User: The target is the cell division protein ZapE: MESLSESISRLPFGQADKSAEIADRVLGDPLVAKLRERYPELDERVLRLNMNRLYQMTTEYRNCRSCPGLDACPNDLQGHSTGINCEQVNGRWQIHDYKTACTKWTAFEQQERIRRRVTSLYVDEKALGEHYDEEEMLRLDPNRAVAVDRLQEYVQTAIREGLPKRGLYLQGDFGTGKTYMAGYLLQKLAKVGFTGVIVYMPEFVEDAKALMFEPQKLKETITLMKDADLLVFDDIGAENLTPWVRDHVLGAILNHRMNRKPTFYTSNHDLDDLEKHFSFTHKEGEEMHKGQRLMDRVRPFVDVVHVRGRNHRGSRN

The starting design is a 63-residue minibinder: MKVKILVKTPKELLEVLKRFREARRKGYVVRNSKGEPLGGEVFFYDEEKKEWIPLMEIEEEKK

Predicted structure:
């Protein structure tokens, strides 16, 4: 950053007049007057020796009064303004400048910190980065009331007592907003420090199948899913599953998480239909047994939450 | 006794849900302004259809 002295020294004619005019304008600024009231020992000589700091403070104060938004912030440090602090060191008054984050910057940093706690795999990250609004969920479909209540209860329990070991199984038909509700849960708990992962199962499973003979390439993703505070399997039951993915990917993740960290699901299937899906619809034999074994890592660790569509209850007499 | 709980806005619905959720957690009965126990079926007003939609049933806490 170029100092006020250096900037003025580059002016052509009238350089001394411009410098004195700028200094007089800064010293006459109401913000400098308030500084002098707070620190009456700051005489004009000390203020003139610190003109660069005063110029920056007064300029940035004006910039913020007409704030053009964070993206277009004209201040030396985006989202910050320059303040002045005065202290006595070894019997001499010294002026120091400091940066103060504005409310827009503070809000931005908080949102980024929350966003970094949530990872989406094959789900649109922009949808998970937006503000979630309970009124909006109910405005779009009031039949969501039971599910919204259960989500709010889960969040409040986690804040009050720590993260439960049981998750939620969001069961409902198309158009009921299950993925949005899972995103709501992840964002609310990310605000209090919990990490979360949401995975769109149909696409994740296709990638896992393609890497069957290169399982090291899956290792980072599987570790992320094992270690997240919350894990959501989105649209489970809709994937084109194979025995290898069931046993060595899903089985490994759920075995690591069961009775340790909550796993959440969104699905069109009830738990019995999900079991049939994991068994490849076999009703006996090895695949049925393996499907049941996987479900033993699901059923005891979820509460089913029914997510209703708009027209389910409209005909009550 | 089954009491109809009528809400017209999402904000009102959220407040009803919050009150009953807290009552369930703390073990008390939600009461109206006259001190009467409140509970039963919740209805939401659908402005497009101009009718009340049943959403859920809230059971009163029992000792």

Where does it sit?

Reply: It lies against a helical surface of ZapE, where nonpolar Leu138, Pro142 and Ala145 sit among charged residues such as Glu135, Asp149, Glu153 and Arg160. Every structure and outcome here is computed, and none has been checked by experiment. Residues named with numbers above 100 are the target's, and the rest are the binder's.

User: In the binder's first helix, Lys11 rests against target Glu135, and Arg25 against the like-charged Arg160. Does K11Y+R25T compromise recognition of the target?

Reply: Yes, predicted recognition is compromised relative to the start. Tyr11 and Thr25 only graze those partners. Looser packing may be the cost, though neither change can be singled out.

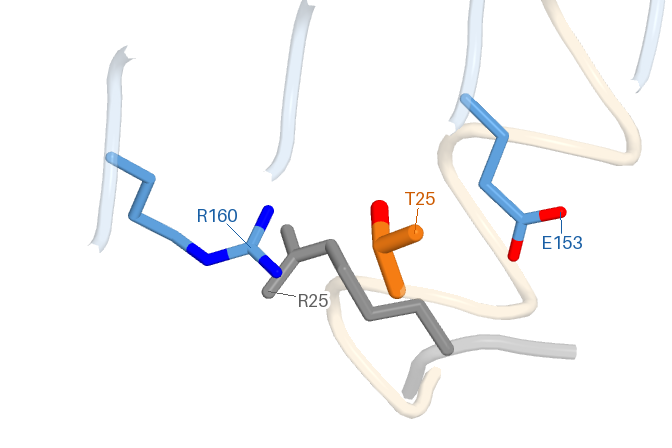
R25T is shown near target Glu153 and Arg160, with the old side chain gray, the new one orange and target residues blue. These views use one predicted model apiece and draw its polar contacts as dashes; the discussion ignores those that don't recur across predictions.

User: Leu55, in the third strand, touches target Pro142 and Asn143 and has a backbone hydrogen bond to Arg308. Up, down, or flat: how does L55F affect binding?

Reply: Down, and sharply, in the prediction. The mutant has no reliable placement on ZapE, which suggests that the phenyl ring is too bulky for this spot.

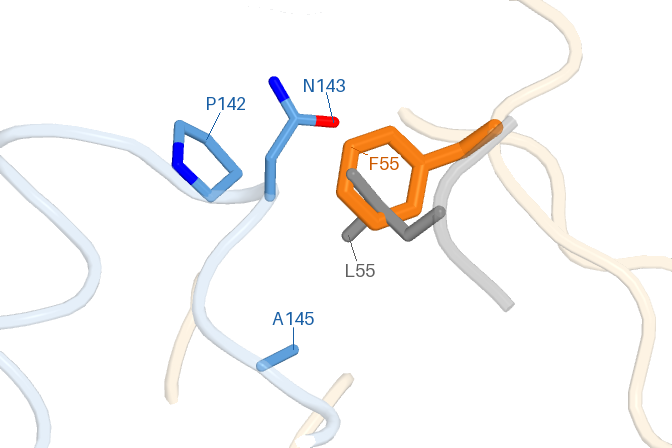
L55F is shown with target Pro142, Asn143 and Ala145.

User: Arg25 still sits beside the positive Arg160. Does R25D improve binding, or is it a liability?

Reply: It's a predicted liability. Asp25 forms a salt bridge with Arg160, but Leu55 loses its backbone hydrogen bond to Arg308. An attractive charge pair apparently isn't enough, and the contacts don't fully explain the decline.

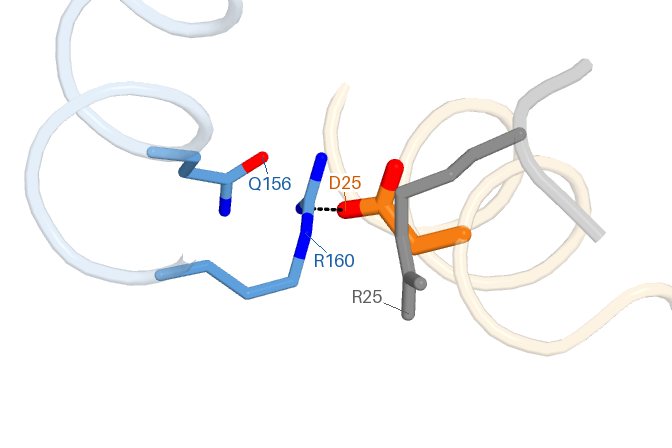
R25D is shown with target Gln156 and Arg160.

User: Leu14, in the first helix, lies against target Glu134, Glu135 and Leu138, and Leu55 against Pro142 and Asn143. Does L14T+L55H compromise recognition?

Reply: Yes, modelled recognition suffers badly. His55 hydrogen-bonds to Asn143 and the Pro142 backbone, but Thr14 misses Leu138. Binder Pro10 and Leu13 also lose contacts, and Arg21 trades its Gln152 hydrogen bond for a Glu134 salt bridge. Polar groups may be poor substitutes for leucines on this nonpolar patch.

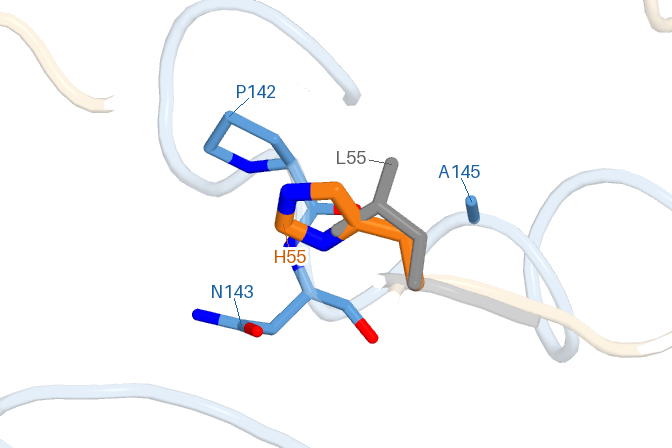
L55H is shown with target Pro142, Asn143 and Ala145.

User: Arg21, in the first helix, forms a salt bridge with target Asp149, hydrogen-bonds to Gln152 and Gln156, and touches Glu153. Is binding up, down, or flat with R21F?

Reply: Down, as computed. Phe21 leans on Glu153 and Gln156, but its ring can supply neither the charge nor the hydrogen bonds, which probably outweighs the packing gained by Leu13 and Leu55.

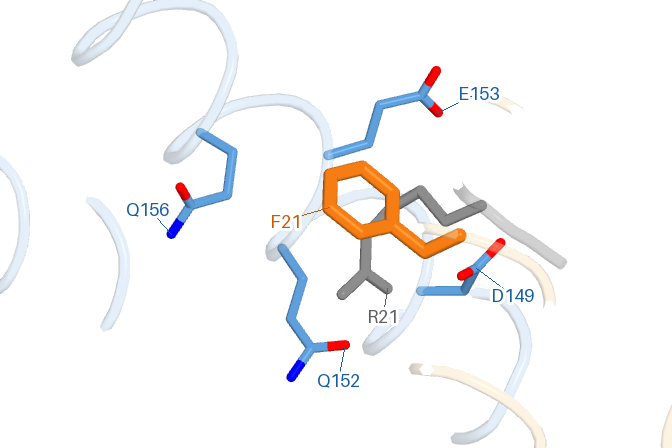
R21F is shown with target Asp149, Gln152, Glu153 and Gln156.

User: Leu17, in the first helix, touches target Asp149, while Leu55 meets Pro142, Asn143 and Arg308. Does L17M+L55V improve binding, or is it a liability?

Reply: It improves predicted binding and replaces the start as the running best. Met17 reaches Val148 as well as Asp149, Val55 sits against Pro142 and Ala145, and binder Met56 moves from Val146 to Asp149. Flexible methionine and compact valine may fit the surface more closely, though their shares can't be separated.

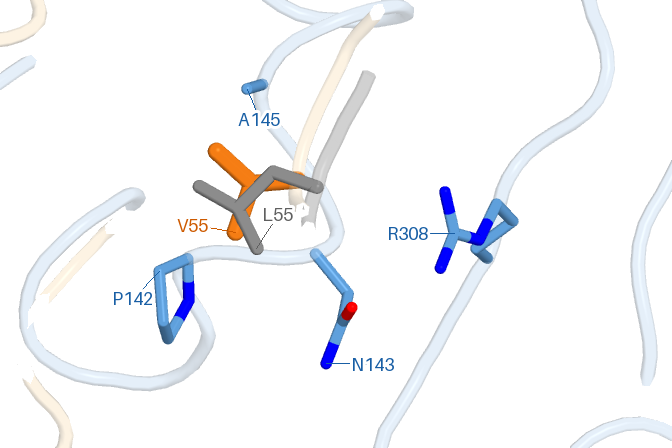
L55V is shown with target Pro142, Asn143, Ala145 and Arg308.

User: Loop residues Val3 and Tyr28, third-strand Glu57 and second-helix Glu61 have no lasting contact with ZapE. Does V3K+Y28E+E57D+E61M compromise recognition?

Reply: No, predicted recognition improves, and all four changes are carried forward. Only Met61 engages the target, lying across Val146, Asp149 and Arg150. That added packing is a plausible cause, although this mutant doesn't isolate it.

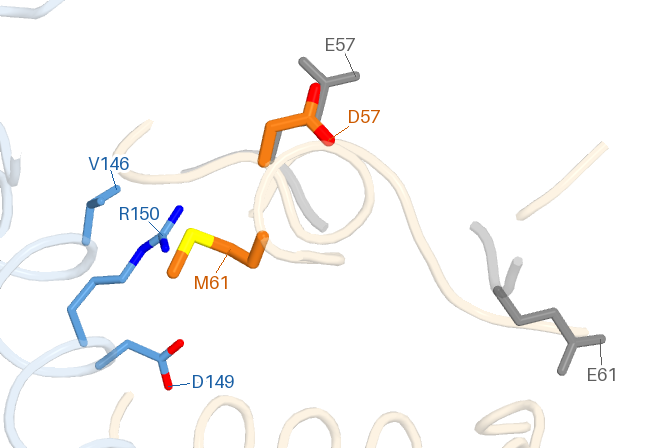
E61M and E57D are shown with target Val146, Asp149 and Arg150, with the old binder laid onto the new pose.

User: Met17 now touches target Ala145, Val148 and Asp149, and third-strand Met56 touches Ala145 and Asp149. Up, down, or flat for M17L+M56F?

Reply: Down, by prediction. Leu17 misses Val148, and Phe56 meets Ala145 and Val146 but leaves Asp149. Binder Val55 loses Ala145, and Arg24 its salt bridge to Glu153. Branched and aromatic side chains may adapt less well here than the methionines.

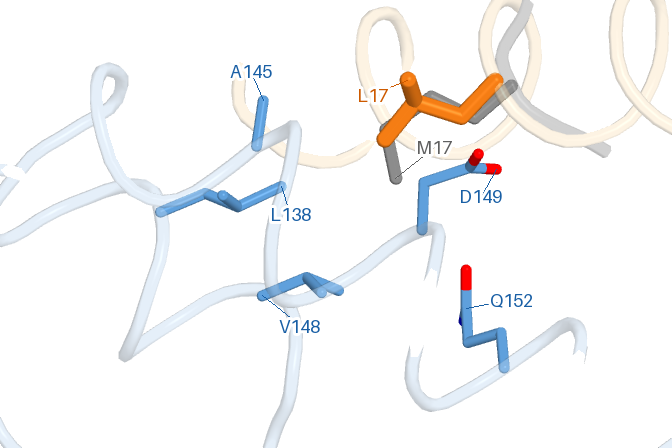
M17L is shown with target Leu138, Ala145, Val148, Asp149 and Gln152.

User: Leu38 sits in a loop with no consistent target partner. Is L38I an improvement or a liability?

Reply: Neither; it's predicted to be about neutral and isn't kept. Ile38 also stays off the target, so this conservative swap probably leaves the interface alone.

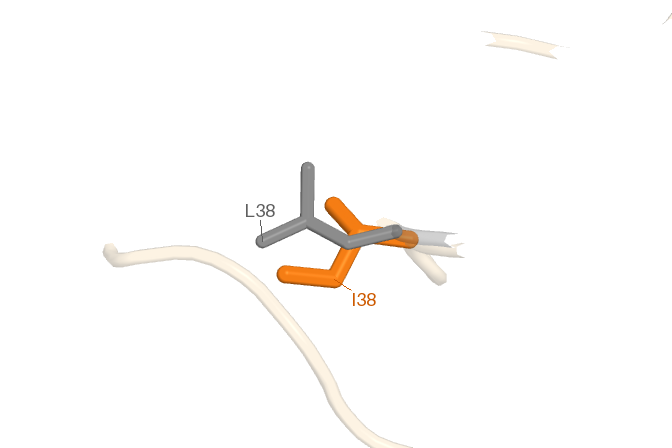
L38I is shown, with no target residue near enough to draw.

User: In the first helix, Lys11 touches target Glu135, Leu13 touches Leu138, and Arg24 pairs with Asp149 and Glu153. Second-strand Phe44 rests on Pro142. Does K11R+L13S+R24Y+F44V compromise recognition?

Reply: Yes, predicted recognition is severely compromised, and no dependable binding arrangement emerges. Shrinking two nonpolar side chains while removing Arg24's charge probably strips away too much, but no one change can be blamed.

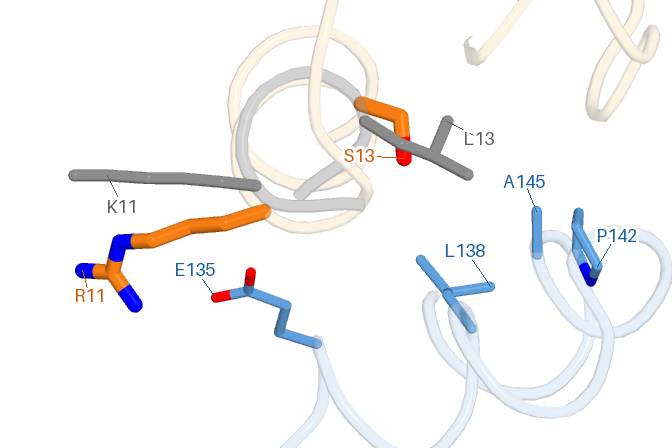
L13S and K11R are shown with target Glu135, Leu138, Pro142 and Ala145.

User: Ile58, in the second helix, has no stable contact with ZapE. Does I58L send binding up, down, or flat?

Reply: Up, in the prediction, making this the running best. Leu58 has no stable contact either, while Met56 loses Ala145 and Arg24 comes near the like-charged Arg150. These contacts don't explain the gain.

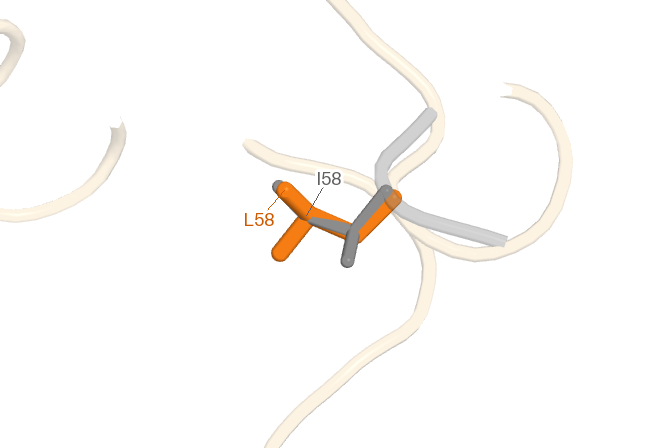
I58L is shown, with no target residue within drawing range.

User: Met61 covers target Val146, Asp149 and Arg150, now with a backbone hydrogen bond to Arg150. Does M61E improve binding, or is it a liability?

Reply: It's a computed liability. The restored glutamate makes no lasting contact, perhaps because its charge is unwelcome beside Val146 and Asp149. This lone reversal supports a role for Met61 in the earlier gain.

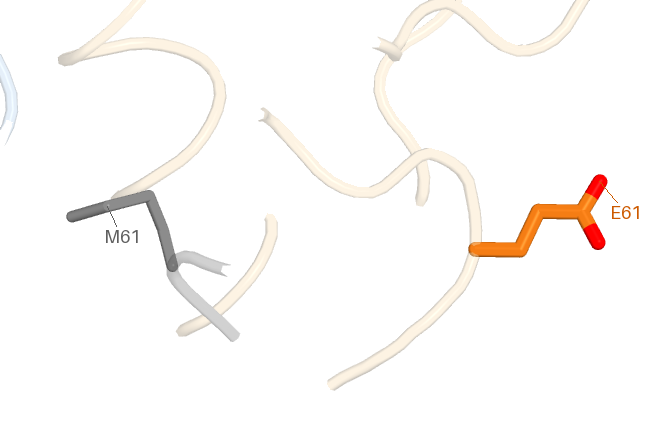
M61E is shown with the old binder laid onto the new pose and no target residue near enough to draw.

User: Lys11 now only brushes target Glu135. Leu14 meets Glu134, Glu135 and Leu138, Met17 meets Ala145, Val148 and Asp149, and loop residue Lys49 has no regular partner. Does K11Y+L14A+M17R+K49T compromise recognition?

Reply: Yes, the predicted loss is large, and the mutant can't be placed with any certainty. Alanine may leave a gap over Leu138, and arginine may push a charge against nonpolar Ala145 and Val148, though the effects are entangled.

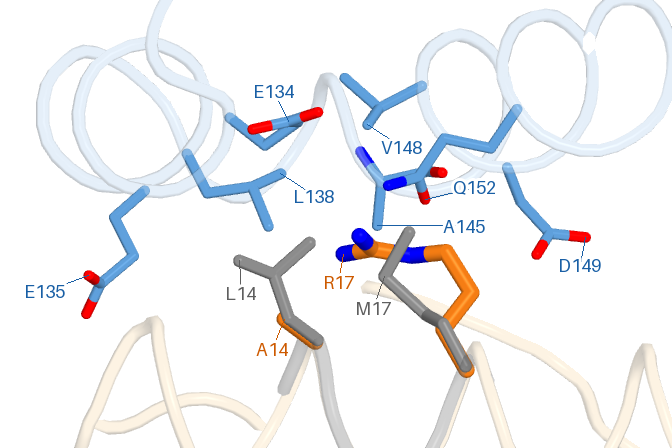
M17R and L14A are shown laid onto the earlier design's pose, near target Glu134, Leu138, Ala145, Val148 and Asp149.

User: Arg21 still bonds to target Asp149, Gln152 and Gln156. Up, down, or flat with R21E?

Reply: Far down, as modelled. Glu21 merely skims Arg160, and Arg24 loses its salt bridge to Glu153. Repulsion from Asp149 and Glu153 probably adds to the loss of arginine's bonds, consistent with the milder decline for uncharged phenylalanine.

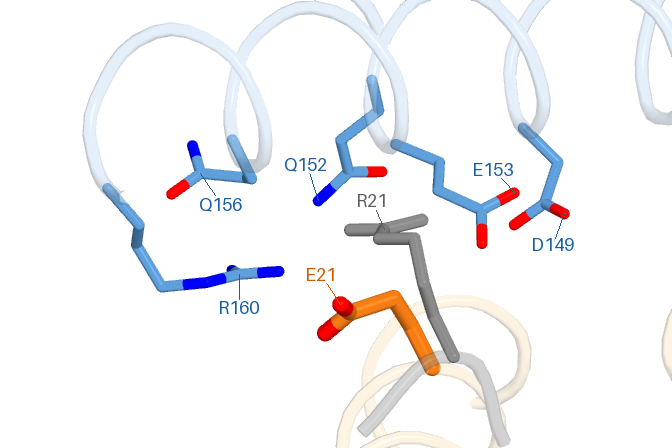
R21E is shown with target Asp149, Gln152, Glu153, Gln156 and Arg160.

User: Pro10, in the first helix, touches target Glu135, Leu138 and Arg139, and Leu14 touches Glu134, Glu135 and Leu138. Does P10Y+L14V improve binding, or is it a liability?

Reply: Neither; expected binding is about the same, so the running best stands. Tyr10 keeps proline's partners and adds Pro142. Val14 loses Leu138, but Met17 picks it up, while Arg21 swaps its Gln152 hydrogen bond for a Glu134 salt bridge. The gains and losses may cancel.

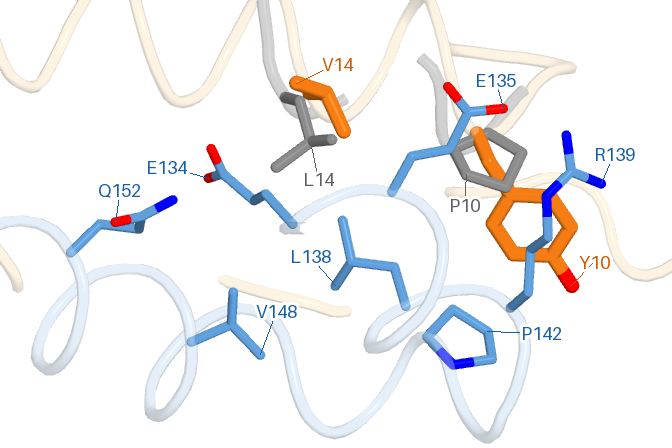
P10Y and L14V are shown with target Glu134, Glu135, Leu138, Arg139 and Pro142.

User: Arg24 forms salt bridges with target Asp149 and Glu153 near Arg150, and Arg25 lies against Arg160. Does R24H+R25S compromise recognition?

Reply: Yes, computed recognition falls steeply. Neither new residue holds on to ZapE, and Arg21 lets go of Gln152. Losing these interactions probably costs more than relieving the like-charge pairings returns.

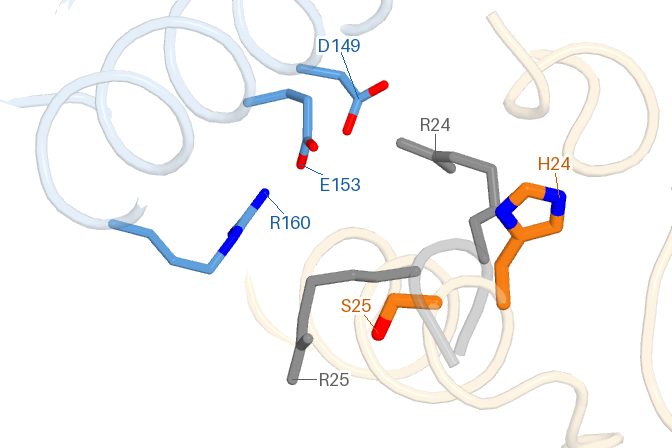
R24H and R25S are shown with target Asp149, Glu153 and Arg160.

User: Leu13 touches target Leu138, and Met56 touches Asp149. Lys49 has no regular partner, and terminal Lys63 just reaches Arg150. Up, down, or flat for L13F+K49E+M56H+K63R?

Reply: Down by a wide margin in the prediction, with the binder shifting position. Phe13 meets Leu138 and Ala145, and Glu49 pairs with Arg310 and touches Arg313, while His56 and Arg63 are disengaged. Met17 loses Ala145 and Val148, and Arg21 its hydrogen bond to Gln152. The new contacts seem to come at the expense of the central ones.

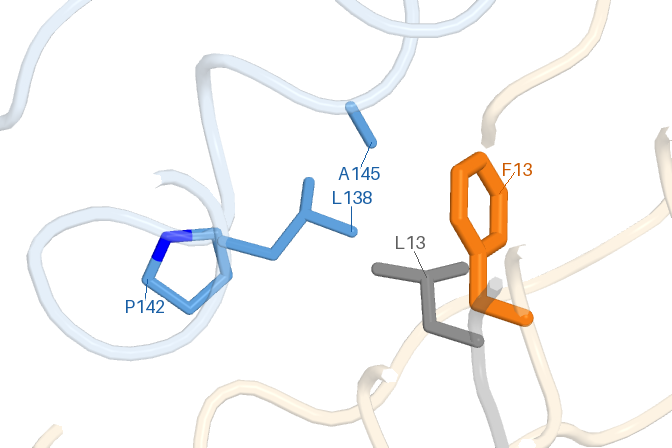
L13F is shown with target Leu138, Pro142 and Ala145.

User: Which design comes out best overall?

Reply: The one carrying V3K+L17M+Y28E+L55V+E57D+I58L+E61M, whose interface is modelled with confidence and predicted to be far better than the start's. Its sequence is: MKKKILVKTPKELLEVMKRFREARRKGEVVRNSKGEPLGGEVFFYDEEKKEWIPVMDLEEMKK

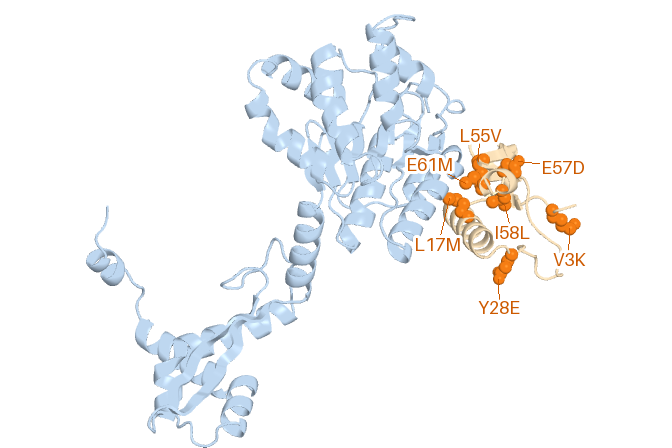
The whole final complex is shown with the target pale blue, the binder pale orange and side chains that differ from the start as orange spheres.

User: What does this target want from a binder?

Reply: The predictions favor a helix that is nonpolar at one end and positive at the other. Pro10, Leu13 and Leu14 surround target Leu138, and flexible Met17 reaches Ala145 and Val148, with tyrosine at 10 and valine at 14 tolerated as a pair. Further along, Arg21 and Arg24 engage acidic Asp149 and Glu153, and Arg21 also hydrogen-bonds to Gln152 and Gln156.

Beside the helix, they favor nonpolar packing: Phe44 and compact Val55 on target Pro142, Met56 against Asp149, and Met61 across Val146, Asp149 and Arg150. Leucine is preferred to isoleucine at 58, for no evident reason.

They disfavor rings at 55, phenylalanine or glutamate at 21, glutamate at 61, and combinations that strip the helix of nonpolar bulk or of Arg24. They also favor keeping Arg25, even over an aspartate that gains a salt bridge, so a new contact is best weighed against what the rest of the interface loses.